# A minibinder against a halobacterial DUF433 protein

The target is a DUF433 domain-containing protein from Halobacteria: MAQQSSRIVREVHDEPHIEGSRITVRHIYERVHGRGLRPETVAERHNLDIADVYHALAYYHDHPEEMQEVEAQREKAIESAREKTTISPPDE

The starting design is a 68-residue minibinder with four helices: NRKKDRQFLIDFLKYSYAFSIDEMVMMLKRRFPGVSPKILEEFVLELLSNPDDKKAEQIIDNFLKRVQ

Predicted structure:
Amino acid sequence: MAQQSSRIVREVHDEPHIEGSRITVRHIYERVHGRGLRPETVAERHNLDIADVYHALAYYHDHPEEMQEVEAQREKAIESAREKTTISPPDE
Amino acid sequence: NRKKDRQFLIDFLKYSYAFSIDEMVMMLKRRFPGVSPKILEEFVLELLSNPDDKKAEQIIDNFLKRVQ
Repeated sequence: MAQQSSRIVREVHDEPHIEGSRITVRHIYERVHGRGLRPETVAERHNLDIADVYHALAYYHDHPEEMQEVEAQREKAIESAREKTTISPPDE
Repeated sequence: NRKKDRQFLIDFLKYSYAFSIDEMVMMLKRRFPGVSPKILEEFVLELLSNPDDKKAEQIIDNFLKRVQ
């Protein structure tokens, strides 16, 4: 099947993610800048077009205020996971 | 135990947006210590590449058959 477009959307969850996947802008950013993987490696491992990876990286840099809000919402999601499920966040 | 592991992975999928991929692998290693990190990472990447809940649940079920 043809892949979805390389748009950044909020369809499957509230965090901005690549259309046609669950892969968030933060997932891509952390793999490239946190783990130090090259964008081409990320695209290959995630079965994404390289354009999708670059769109996610550009989105992160173009929307710094939104990404700060996303980080705050992440902390609430982690707390909710602790309260409602048996998953154990790694910082516990 | 299979039912508890399945529910864990359903919840894990629900909250996957909140964790980095490396964090997700670490969480799975803690839950499934006999599974190699390479297999756990492959599972995470397969889950995240599929937006359809029905396919994601099949990926979860296949993983559980493989590791149990």

The target's site has a largely basic helical face (R26, H27, E30, R31, R35, R45, H46), loops around H13 and R22, and a helix bearing R74 to K84 that leads into a tail, T85 to D91. Binder residues 15 to 19 lie across the site, with several backbone hydrogen bonds. The binder's D22, E23, E41 and D53 pair with target arginines, while its F8, M26 and M27 cover the tail.

All structures and binding outcomes here are computed, not measured. Each mutant is made from, and compared with, the best design so far.

## The central segment and the helical face

The binder is changed by A18E, F19Y and L45N, and a large predicted impairment of binding follows. At the end of helix 1, E18 keeps alanine's backbone bonds but brings a negative charge close to target E15. Y19, in the next loop, merely reproduces phenylalanine's contacts. In helix 3, N45 swaps packing against target R45 and H46 for hydrogen bonds. Repulsion and lost hydrophobic cover are both plausible costs.

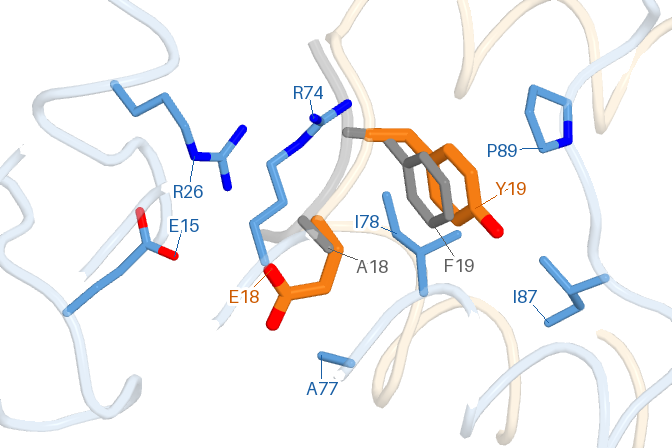
F19Y and A18E near target E15, R74, I78 and P89, with old side chains gray, new ones orange and target residues blue. In every panel, a dashed line is a polar contact in that particular model; the text goes by what most predictions agree on, which may be fewer bonds.

The prediction is that M24Q with I39E weakens binding. M24 in helix 2 rests against target H27, which the more polar glutamine only grazes. Position 39 in helix 3 has no lasting target contact before or after, so the contacts cannot explain its part.

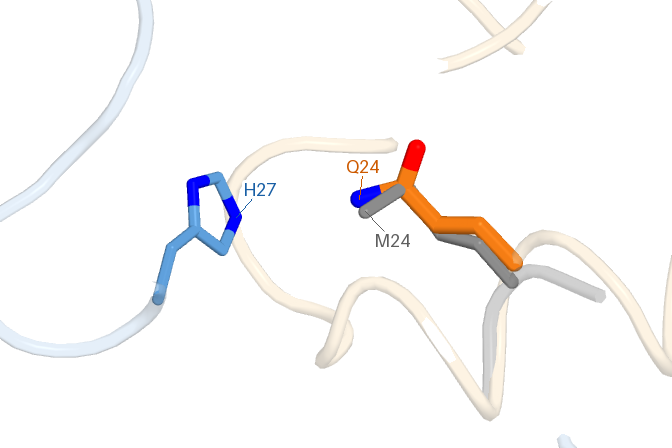
M24Q beside target H27.

If you make M24Y, M27L and N50D, predicted binding goes down. Both helix 2 replacements disengage: Y24 leaves target H27, and L27 leaves target I87, P89 and P90. Loop residue D50 retains the backbone bond to target R22, so the lost methionine packing is the likelier cause.

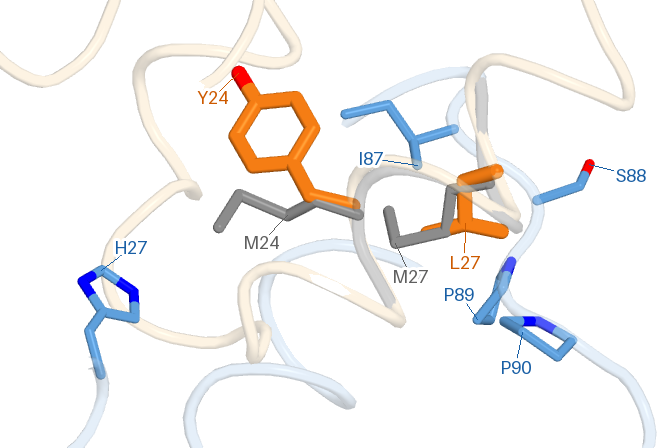
M27L and M24Y with target H27, I87, P89 and P90.

## The R22 loop, the tail and the surface between

Against the best design so far, still the starting one, the mutant with F8L, A18E and P51S ranks lower for predicted binding. The smaller L8 in helix 1 reaches target I87 but no longer T86. E18 now loses the backbone bonds to target R26 and R74, and loop residue S51 trades a bond to target R22 for one to G20. Any of these could contribute.

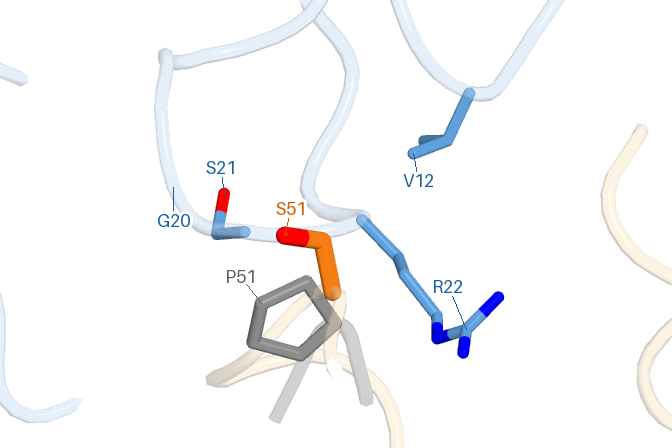
P51S beside target G20, S21 and R22.

The changes L47Q and D53E bring a large impairment in computed binding. Position 47 in helix 3 only brushes target R22 either way. D53 in helix 4 forms a salt bridge with that arginine, and E53 loses it despite carrying the same charge. That suggests the pairing depends on side-chain length, although L47Q might also disturb the binder's own packing.

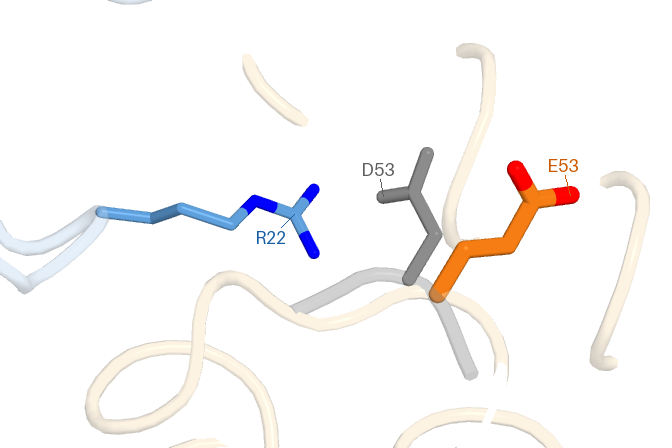
D53E beside target R22.

F8Y with R30P is expected to leave binding about unchanged. Y8 lies against target T86 and I87 just as phenylalanine does. Proline in helix 2 gives up R30's hydrogen bonds to the backbone of target S88 and P89, so these may be dispensable, unless the tyrosine compensates. Neither change is kept.

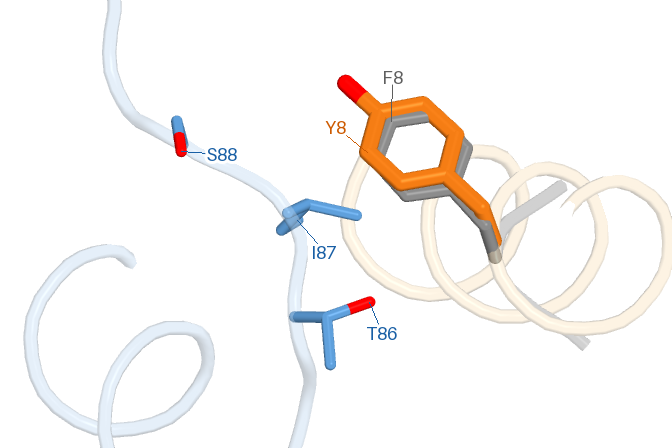
F8Y against target T86, I87 and S88.

Make A18W, I21Q and D22S, and predicted binding drops sharply. The model cannot place this mutant reliably, so only the old contacts can guide us. A18 sits close enough for backbone bonds to target R26 and R74, where tryptophan may not fit. In helix 2, I21 nestles among target H27, R31 and H46, and D22 pairs with target R31 and R35, so a hydrophobic anchor and a complementary charge go together.

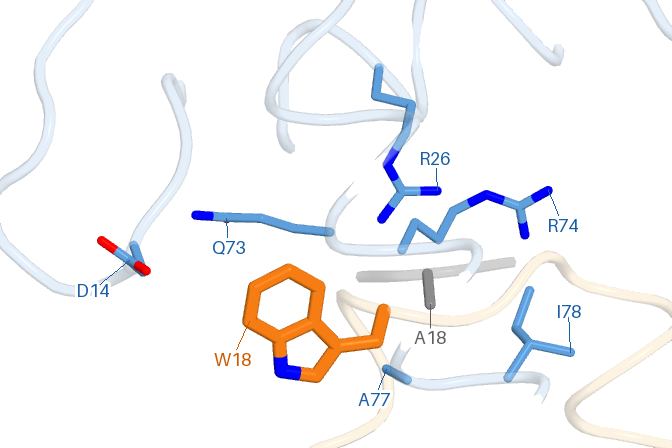
A18W among target R26, R74, A77 and I78.

Set beside the best design so far, the mutant with M24Q, L45I and P51A ranks about equally for modelled binding and is not kept. Q24 again only skims target H27, but I45 preserves the packing against target R45 and H46. A51 keeps proline's contacts and adds a backbone bond to target G20, plausibly through the amide hydrogen that proline lacks. Gain and loss may cancel.

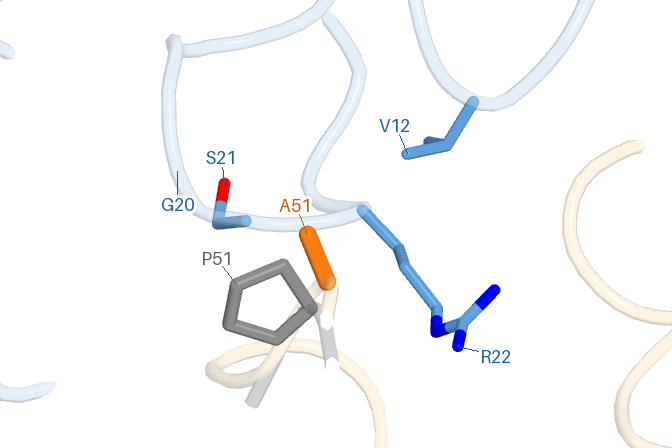
P51A beside target G20, S21 and R22.

Changing the binder by M27R and D53G severely impairs predicted binding. R27 abandons the tail's hydrophobic patch and puts a positive charge near target R82. G53 has no side chain to pair with target R22, and may also loosen helix 4. The two effects cannot be separated.

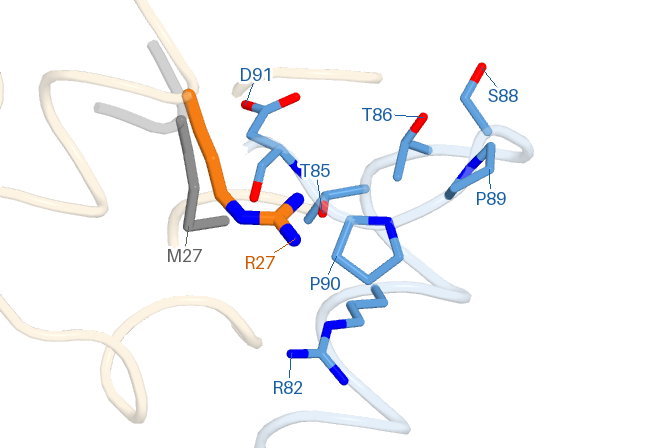
M27R near target R82, P89 and P90.

## Around H13, R26 and E30

The model suggests that S16A, S20Y and R31H together weaken binding. A16 in helix 1 loses the backbone bond to target H27, and binder position 31 in helix 2 loses a glancing contact with target T86. Loop residue Y20 gains packing against target E30 and R74, apparently too little to compensate.

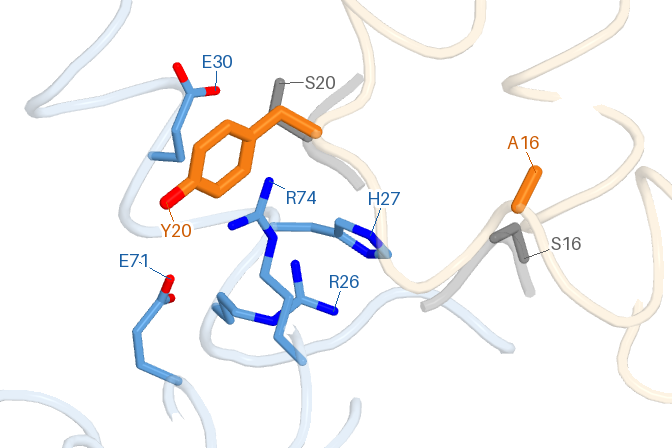
S20Y and S16A with target H27, E30 and R74.

If you make Y17H and S20N, predicted binding goes up. In helix 1, H17 stays against target H13, gives up target A77, and hydrogen-bonds to target E15, which tyrosine only leans on. Serine at position 20 scarcely reaches the target, whereas N20 bonds to target R26 and rests on E30. Mid-sized polar side chains seem to suit this charged patch, though neither change is tested alone. Both are carried forward.

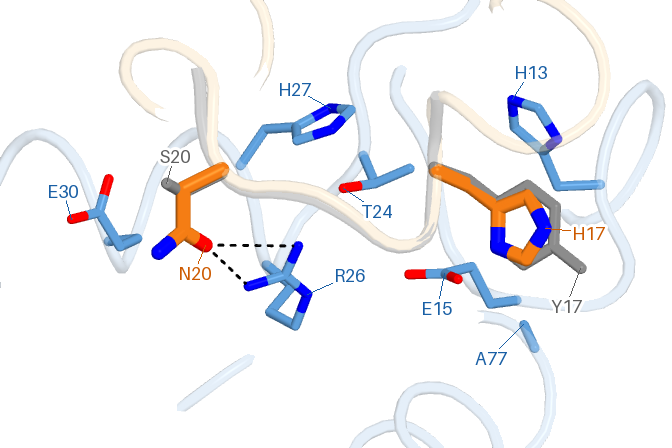
Y17H and S20N with target H13, E15, R26 and E30.

## The flanks and the center of the site

Compared with this new best design, the mutant with L45Q and L48Y ranks far lower for predicted binding. Both changes are in helix 3. Q45 loses leucine's packing against target R45 and H46, as asparagine does. Y48 adds contacts with target S21 and I23, yet farther away binder H17 loses its bond to target E15, and binder E23 its salt bridge to target R74. Perhaps the larger ring shifts the whole binder.

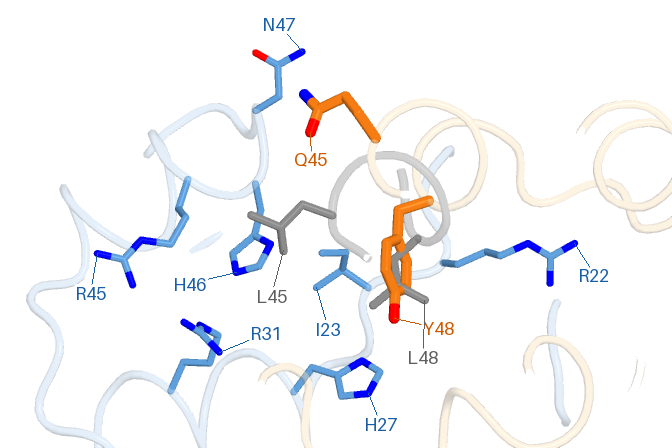
L48Y and L45Q with target R22, I23, R45 and H46.

The binder is changed by F12L, M27I and P51A, and a predicted enhancement of binding follows. L12 in helix 1 settles onto target I87, which phenylalanine hardly meets. I27 holds target I87 and P90 and contacts P89 in place of S88. Since L27 makes no steady contact in the earlier mutant, shape probably matters alongside hydrophobicity. A51 again adds the backbone bond to target G20. No single change can take the credit, and all three are carried forward.

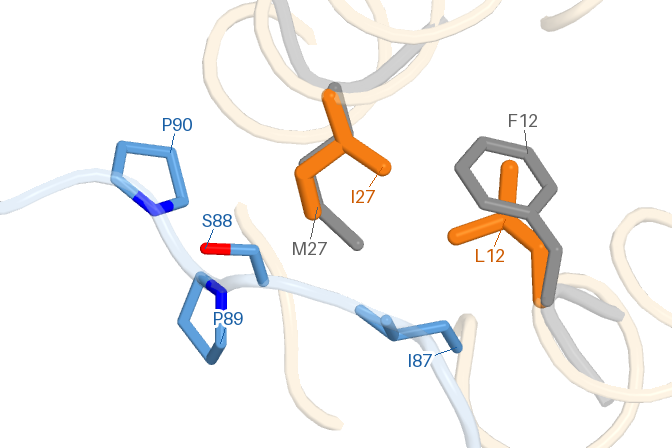
M27I and F12L against target I87, P89 and P90.

The expectation from the model is that S16R, L48F and S49N greatly weaken binding. No trustworthy arrangement of the complex emerges. Beforehand, S16 has a backbone bond to target H27, L48 lies on target R22 and I23, and its helix 3 neighbor S49 grazes target G20 and S21. All three grow, so crowding is possible, and R16 adds positive charge near a basic surface.

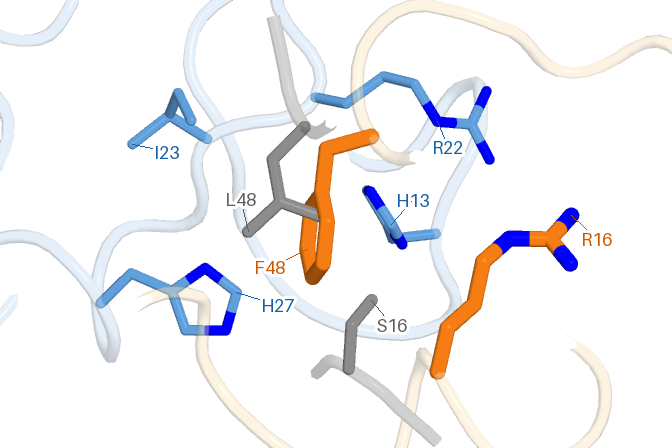
L48F and S16R with target H13, R22, I23 and H27.

With A18L and M26V, computed binding goes down. L18 gains packing against target R74, A77 and I78, but nearby binder Y15 and H17 lose their hydrogen bonds to target S80 and E15, respectively. In helix 2, the shorter V26 no longer reaches target P90. The added packing seems not to repay these losses.

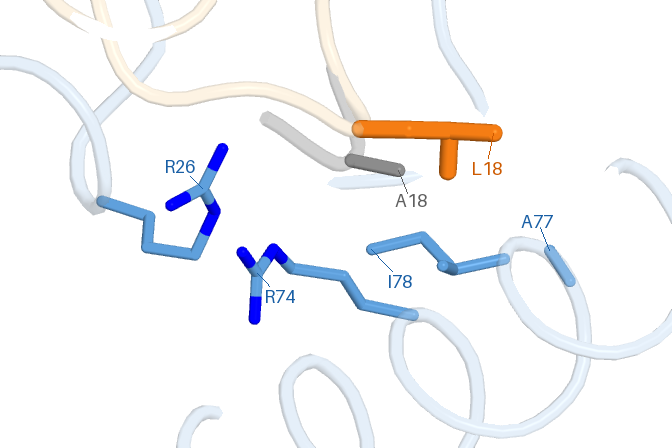
A18L among target R26, R74, A77 and I78.

Against the best design so far, the mutant with H17Y, L45I and A51P ranks lower for predicted binding. I45 keeps leucine's contacts, while the two reversions remove the hydrogen bonds to target E15 and G20. This supports a role for those bonds without isolating either.

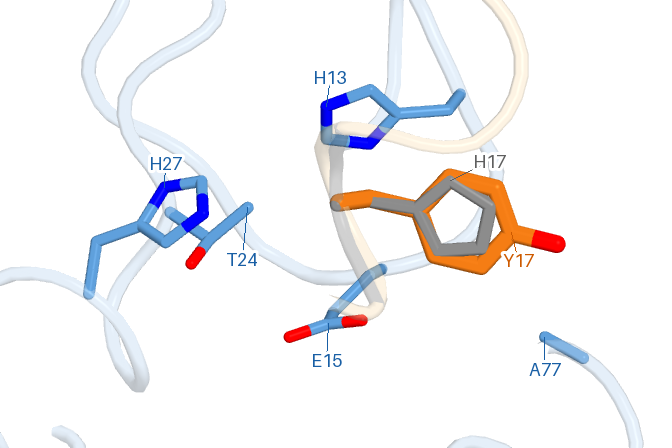
H17Y with target H13, E15 and A77.

## The interface as a whole

The best design overall carries F12L, Y17H, S20N, M27I and P51A. It is predicted to bind far better than the start, with a confidently modelled interface.

Its sequence is: NRKKDRQFLIDLLKYSHAFNIDEMVMILKRRFPGVSPKILEEFVLELLSNADDKKAEQIIDNFLKRVQ

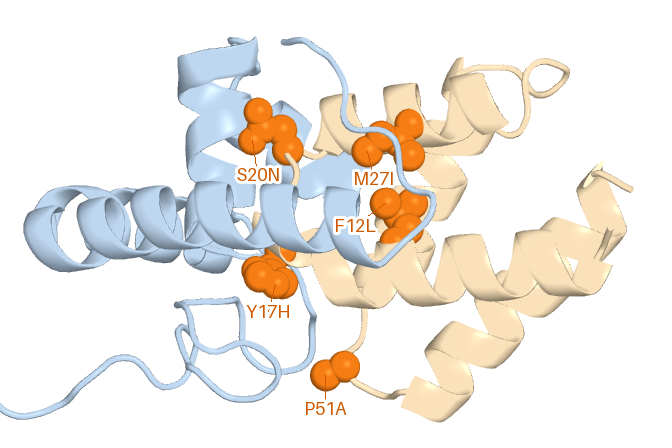
The final complex, with the target pale blue, the binder pale orange and the side chains that differ from the start as orange spheres.

At the center, the predictions favor small residues at binder positions 16 and 18, where the backbone bonds to the target, and hydrogen-bonding side chains at 17 and 20, facing target E15 and R26. Against the tail they favor a hydrophobic surface of binder F8, L12, F19, M26 and I27. On the basic face, the favored design keeps binder I21 and an aliphatic residue at 45, with its acids D22, E23 and E41 meeting arginines. Along the target's R22 loop, it uses leucine at 48, alanine at 51 for backbone pairing, and aspartate at 53.

The predictions disfavor bulk or negative charge at binder position 18, polar amides at 45, aromatic rings at 48, arginine at 16 or 27, and replacing D53, even with glutamate. Each of these appears only alongside other changes, so the warnings that recur, at 18, 45, 48 and 53, deserve the most weight.